Side-chain recognition between a minibinder and the NrdR ATP-cone domain

The target is the ATP-cone domain of the transcriptional repressor NrdR from Persephonella marina: IVVKKKNGTTEPFNKDKIIRGIRLASKNRPVSEKQMVEIADEIEKYLLEEGKLVVESTEIGDLVQEKLKKIDPVSYLRFKSVYNEFQDIKD

The starting design is a 68-residue minibinder: MSIEQEIRALKIIVKYGRILVKNNEITEEVIEKITQKVMEEMGDSSESFYLEARSLVQDLLELRAVLS

Predicted structure:
Amino acid sequence: IVVKKKNGTTEPFNKDKIIRGIRLASKNRPVSEKQMVEIADEIEKYLLEEGKLVVESTEIGDLVQEKLKKIDPVSYLRFKSVYNEFQDIKD
Amino acid sequence: MSIEQEIRALKIIVKYGRILVKNNEITEEVIEKITQKVMEEMGDSSESFYLEARSLVQDLLELRAVLS
């Protein structure tokens, strides 16, 4: 699976990057390492089942946000705030 | 910090991170400058708030670098 970034460059799909992002967003929050790994695994599984060879980085970000929102709203807000800044979104 | 306070702090951090972080370089100077902006705009000078805000600033700047 290849991830297409907003700047037009590509990189391999990397679950460790997803886990690192979640870990940073959820520091001192009730989100376990097991939950972080589960989120990354579920996203990978979803993309593989959809047969996607190329995925937009924004789709991965949206999937992370969806899953975090159900687990811990503070972690979700931290992730969303940083992630949406790349989308040039106010607030 | 309350949820409402955290949202305010997050907005400040994102604003000044966009301005002050160059080439995804996260220095102690940049972390401190952004932390002071958080303290200033939120009107809290307590040590406990400083420690919490500084930790949050560092984590969010690292997250920004990861997501870039």

The site is largely helical. Binder helix 1 lies against target Val74, Leu77, Arg78, Ser81 and Glu85. Binder helix 3 spans two target segments, one bearing Lys17, Arg20, Gly21, Leu24, Ala25 and the loop residue Lys27, the other Arg78, Phe79, Val82 and Phe86. All structures and binding outcomes here are computed, not measured.

1. D59F replaces an aspartate in binder helix 3 that rests against target Lys27 and forms a salt bridge with it. Per the model, binding moves neither up nor down appreciably from the starting design. The phenylalanine contacts target Lys27 and Arg78, so added packing may offset the lost charge pair. The substitution is not kept.

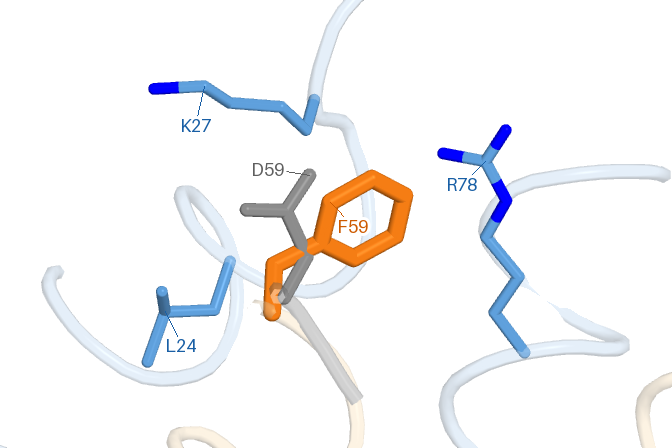
D59F, with the old side chain gray, the new one orange, and target Leu24, Lys27 and Arg78 blue. Only one of the repeated predictions is pictured each time, with dashes for its possible hydrogen bonds; the text counts only contacts that most of the models share.

2. S68Y changes the binder's C-terminal serine, which makes a backbone hydrogen bond to target Lys5. The prediction is that it probably impairs binding. The tyrosine keeps that bond and adds packing and a hydrogen bond with target Lys6, while binder Val14 reaches target Phe86. These gains do not explain the decline, and serine stays.

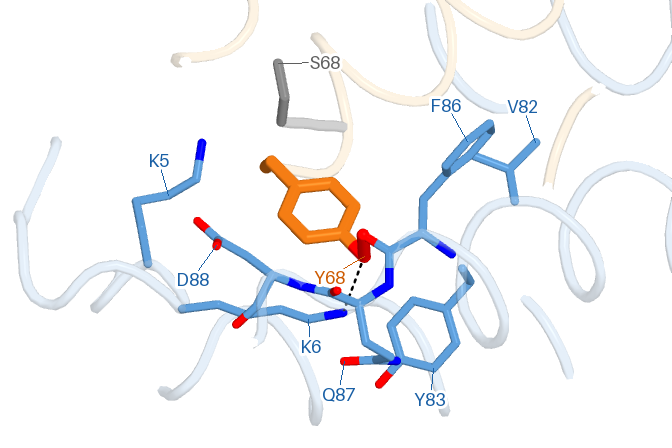
S68Y, with target residues including Lys5, Lys6 and Phe86.

3. V66L lengthens a valine in binder helix 3 that touches target Lys17, Arg20 and Leu24 and makes a backbone hydrogen bond to Lys17. The modelled association seems to improve. Leucine retains only the packing against target Lys17 and Arg20, while binder Glu6 gains contact with target Val74. The longer side chain may better cover the aliphatic stems of the two basic residues. This mutant becomes the best design so far.

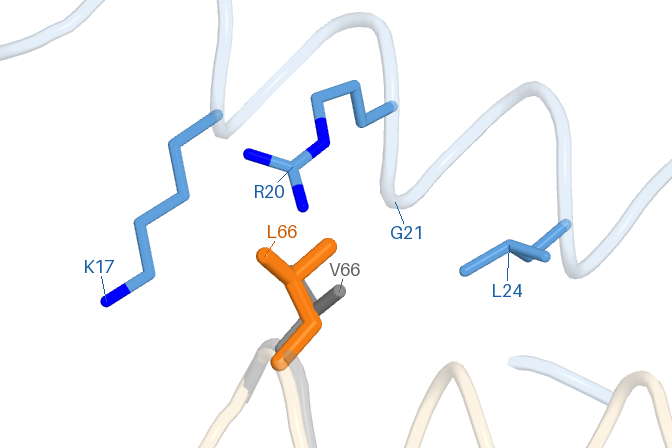
V66L beside target Lys17, Arg20, Gly21 and Leu24.

4. L63W alters a leucine in binder helix 3 seated among target Gly21, Leu24, Ala25, Phe79 and Val82. If tested, this mutant is expected to come out far behind the best design so far. No reliable bound arrangement emerges, so its contacts are unknown. The indole is plausibly too large for the pocket, and leucine stays.

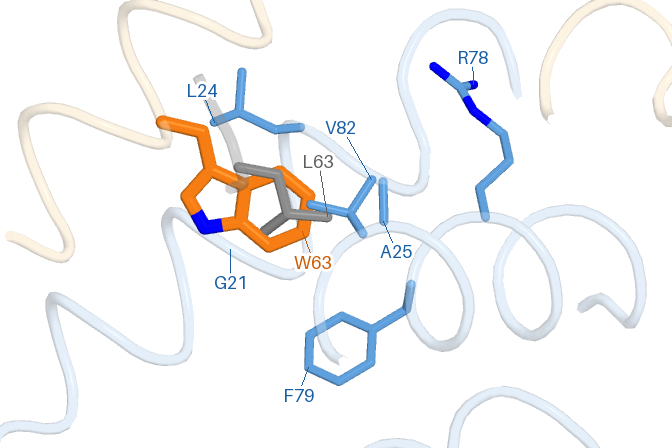
L63W among target Gly21, Leu24, Ala25, Phe79 and Val82.

5. I7A shortens an isoleucine in binder helix 1 that leans on target Leu77. Computed binding stays about where it is in the best design so far. Alanine only grazes that leucine, suggesting that the contact contributes little. The substitution is not carried forward.

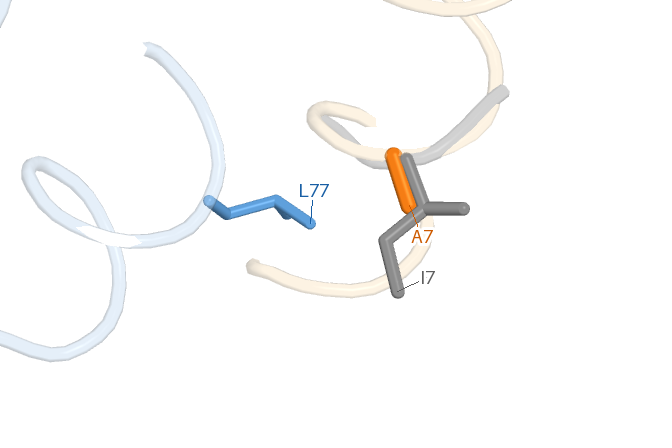
I7A next to target Leu77.

6. L60T replaces a leucine in binder helix 3 that lies against target Arg78 and Val82. By prediction, it probably weakens binding. Threonine leaves the arginine and scarcely reaches the valine. Among other shifts, binder Leu10 and Leu56 lose target Leu77 and Arg78, respectively. A short polar side chain apparently underfills this space, and leucine is retained.

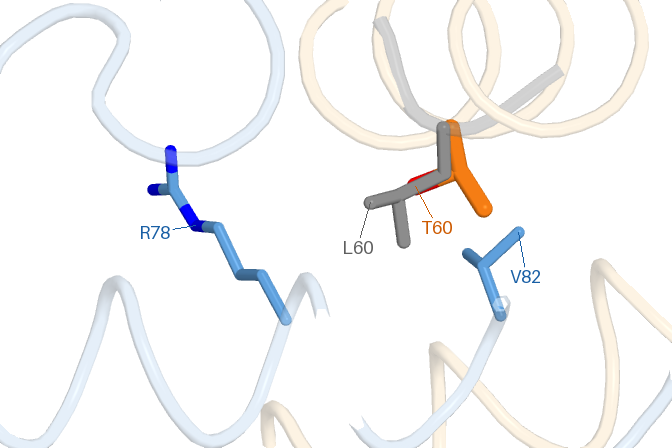
L60T with target Arg78 and Val82.

7. D59S removes the binder aspartate paired with target Lys27. With this substitution, the predicted association seems to strengthen. Serine contacts target Leu24 as well as Lys27, and binder Arg18 gains a hydrogen bond to target Gln87. Taken with D59F, this suggests that the salt bridge is dispensable and that a small neutral residue fits better. The best design so far is now D59S + V66L.

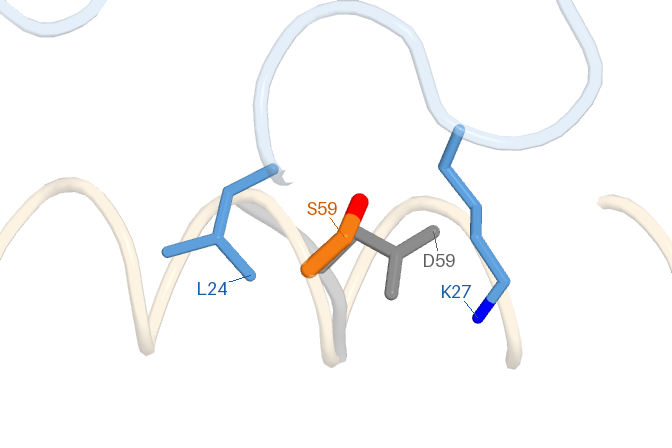
D59S beside target Leu24 and Lys27.

8. S55N enlarges a serine in binder helix 3 that only brushes target Lys27 and Asn28. In a test, it is predicted to finish about level with the best design so far. Asparagine is just as loosely engaged, as might be expected at the rim of the site, and binder Arg18 loses its bond to target Gln87. Serine stays.

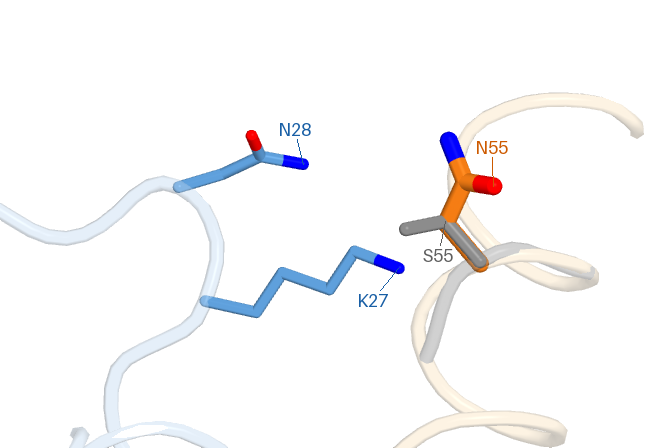
S55N near target Lys27 and Asn28.

9. E62I exchanges a glutamate in binder helix 3 that rests on target Leu24. Modelled binding shows little movement either way from the best design so far. Isoleucine keeps the same contact, while the bond from binder Arg18 to target Gln87 disappears. Either side chain seems to offer enough aliphatic surface, and the substitution is not kept.

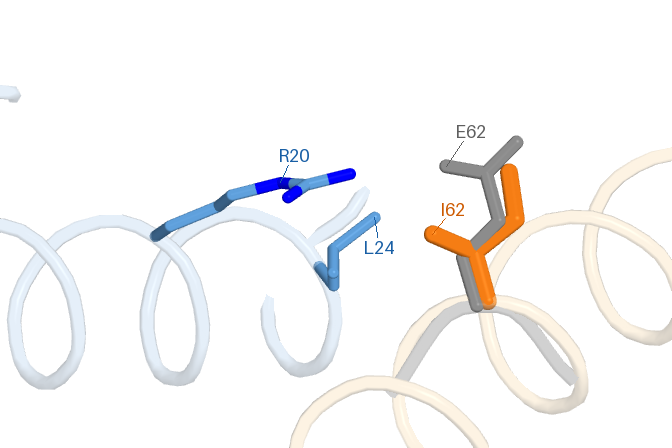
E62I with target Arg20 and Leu24.

10. L10Y changes a leucine in binder helix 1 that touches target Leu77, Arg78 and Ser81. According to the model, it probably impairs binding. Tyrosine keeps these partners and adds a hydrogen bond to the arginine, but binder Glu6, Val14 and Arg18 lose target Val74, Ser81 and Gln87, respectively. The ring may displace the helix, and leucine remains.

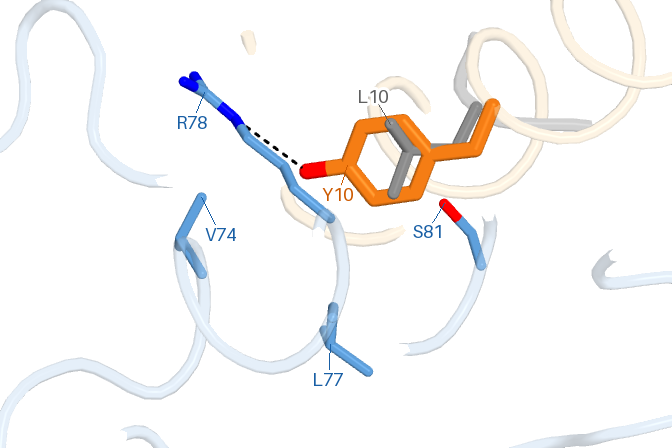
L10Y among target Val74, Leu77, Arg78 and Ser81.

11. S55D puts a negative charge in place of the binder serine that skirts target Lys27 and Asn28. The computed association seems to hold. Aspartate grazes only the asparagine and forms no salt bridge with the lysine, which may be why its charge matters little. Binder Arg64 pairs with target Glu85, while binder Arg18 releases target Gln87. The substitution is not adopted.

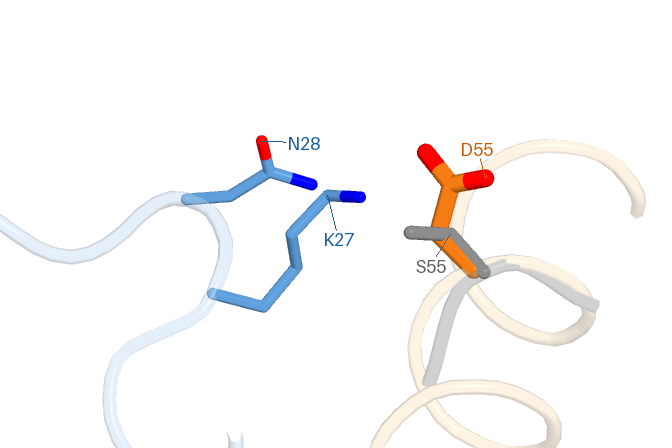
S55D near target Lys27 and Asn28.

12. S68W replaces the terminal binder serine, linked by a backbone hydrogen bond to target Lys5. If tested, it is expected to trail the best design so far. Tryptophan preserves the bond and lies against target Phe86 and Gln87, but binder Arg18 and Ser59 lose target Gln87 and Leu24, respectively. Both aromatic substitutions here may disturb the binder's seating, though the contacts show no shared cause. Serine stays.

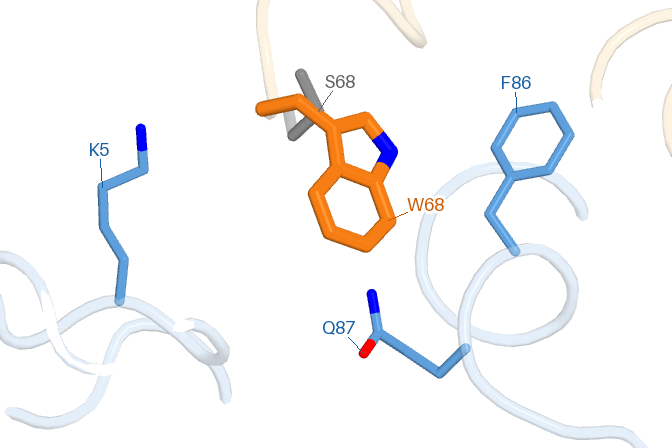
S68W with target Lys5, Phe86 and Gln87.

13. L63P substitutes the binder leucine enclosed by target Gly21, Leu24, Ala25, Phe79 and Val82. Per the model, binding moves sharply downward from the best design so far. The mutant cannot be placed on the target with confidence. Proline likely distorts helix 3 and, like tryptophan, fails to match the pocket, so leucine is retained.

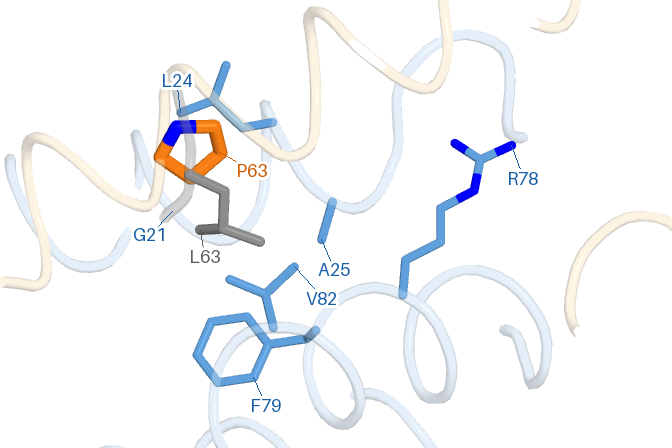
L63P laid onto the earlier design's pose, with target Gly21, Leu24, Ala25, Phe79 and Val82.

14. V14M lengthens a valine in binder helix 1 that contacts target Ser81 and Glu85. The prediction is that it probably improves binding. Methionine keeps target Glu85 and trades Ser81 for Val82. Binder Arg64 gains packing and a salt bridge with target Glu85, and binder Leu67 shifts from target Tyr83 to Val82. Binder Leu60 and Arg18 lose target Val82 and Gln87, respectively. The flexible side chain may reach nonpolar surface that valine cannot. V14M + D59S + V66L becomes the best design so far.

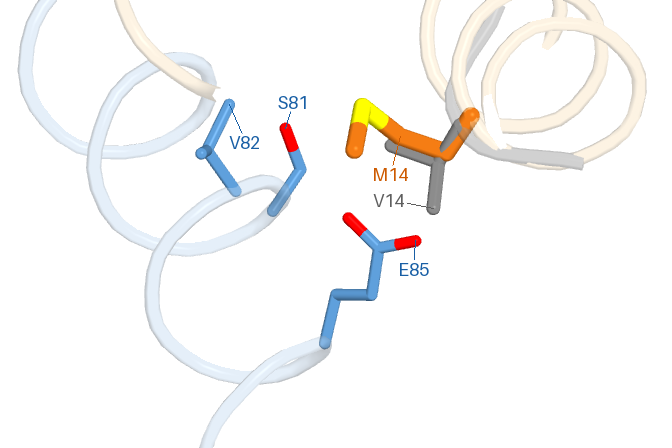
V14M beside target Ser81, Val82 and Glu85.

15. L60F changes the binder leucine that now rests on target Arg78 alone. The modelled association seems to deteriorate. Phenylalanine moves to target Ser81 and Val82, while binder Met14 and Leu67 lose that valine and binder Ser59 loses target Leu24. Like threonine, it gives up the arginine, and its ring may also crowd its neighbours. Leucine stays.

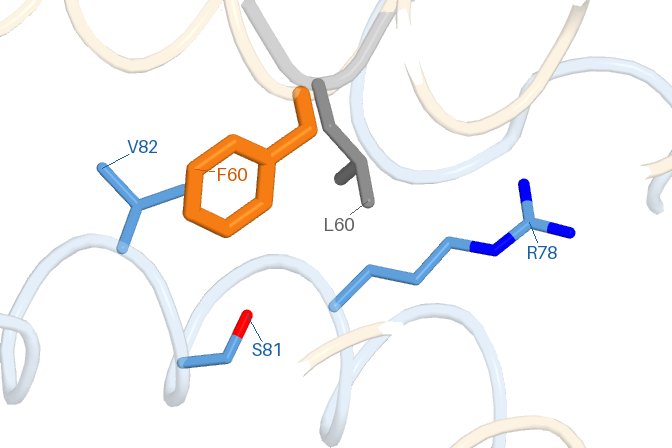
L60F with target Arg78, Ser81 and Val82.

16. L66D introduces an acid where a binder leucine lies along target Lys17 and Arg20. In a test, it is predicted to come out behind the best design so far. Aspartate forms a salt bridge with target Arg20, as does binder Glu62, but loses target Lys17. The charge pairs apparently fail to repay desolvation and the lost nonpolar packing, and the substitution is not kept.

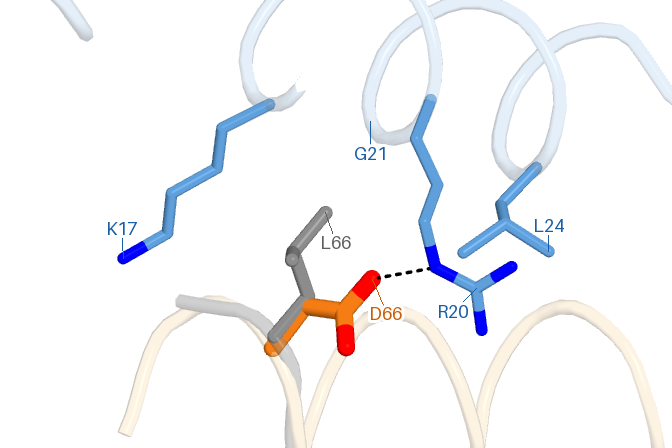
L66D beside target Lys17, Arg20, Gly21 and Leu24.

The best design overall is V14M + D59S + V66L, which has a confidently modelled interface and is predicted to bind far better than the start.

Its sequence is: MSIEQEIRALKIIMKYGRILVKNNEITEEVIEKITQKVMEEMGDSSESFYLEARSLVQSLLELRALLS

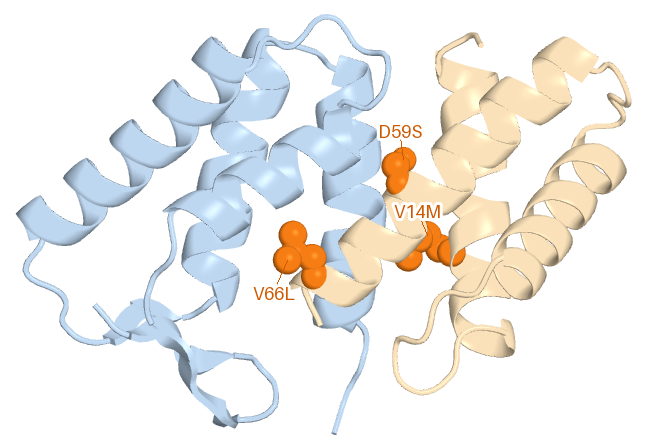
The whole final complex, with the target pale blue, the binder pale orange and the side chains that differ from the start as orange spheres.

The predictions favor a binder built around well-fitted aliphatic side chains. Binder Leu63, in the pocket formed by target Gly21, Leu24, Ala25, Phe79 and Val82, is the most sensitive position examined. Leucine is also preferred at binder positions 10 and 60, both against target Arg78, and at 66, along target Lys17 and Arg20. Binder position 14 favors a methionine that reaches target Val82, and position 59 a small neutral serine beside target Leu24 and Lys27.

Salt bridges from binder Glu6 to target Arg78, and from binder Arg18 and Arg64 to target Glu85, flank this core, although no mutant tests them directly. Binder positions 7, 55 and 62 tolerate the substitutions tried. The predictions argue against tryptophan or proline at binder position 63, the aromatic rings tried at 10, 60 and 68, threonine at 60 and aspartate at 66. Even beside this target's basic residues, they favor close fit over an added charge pair.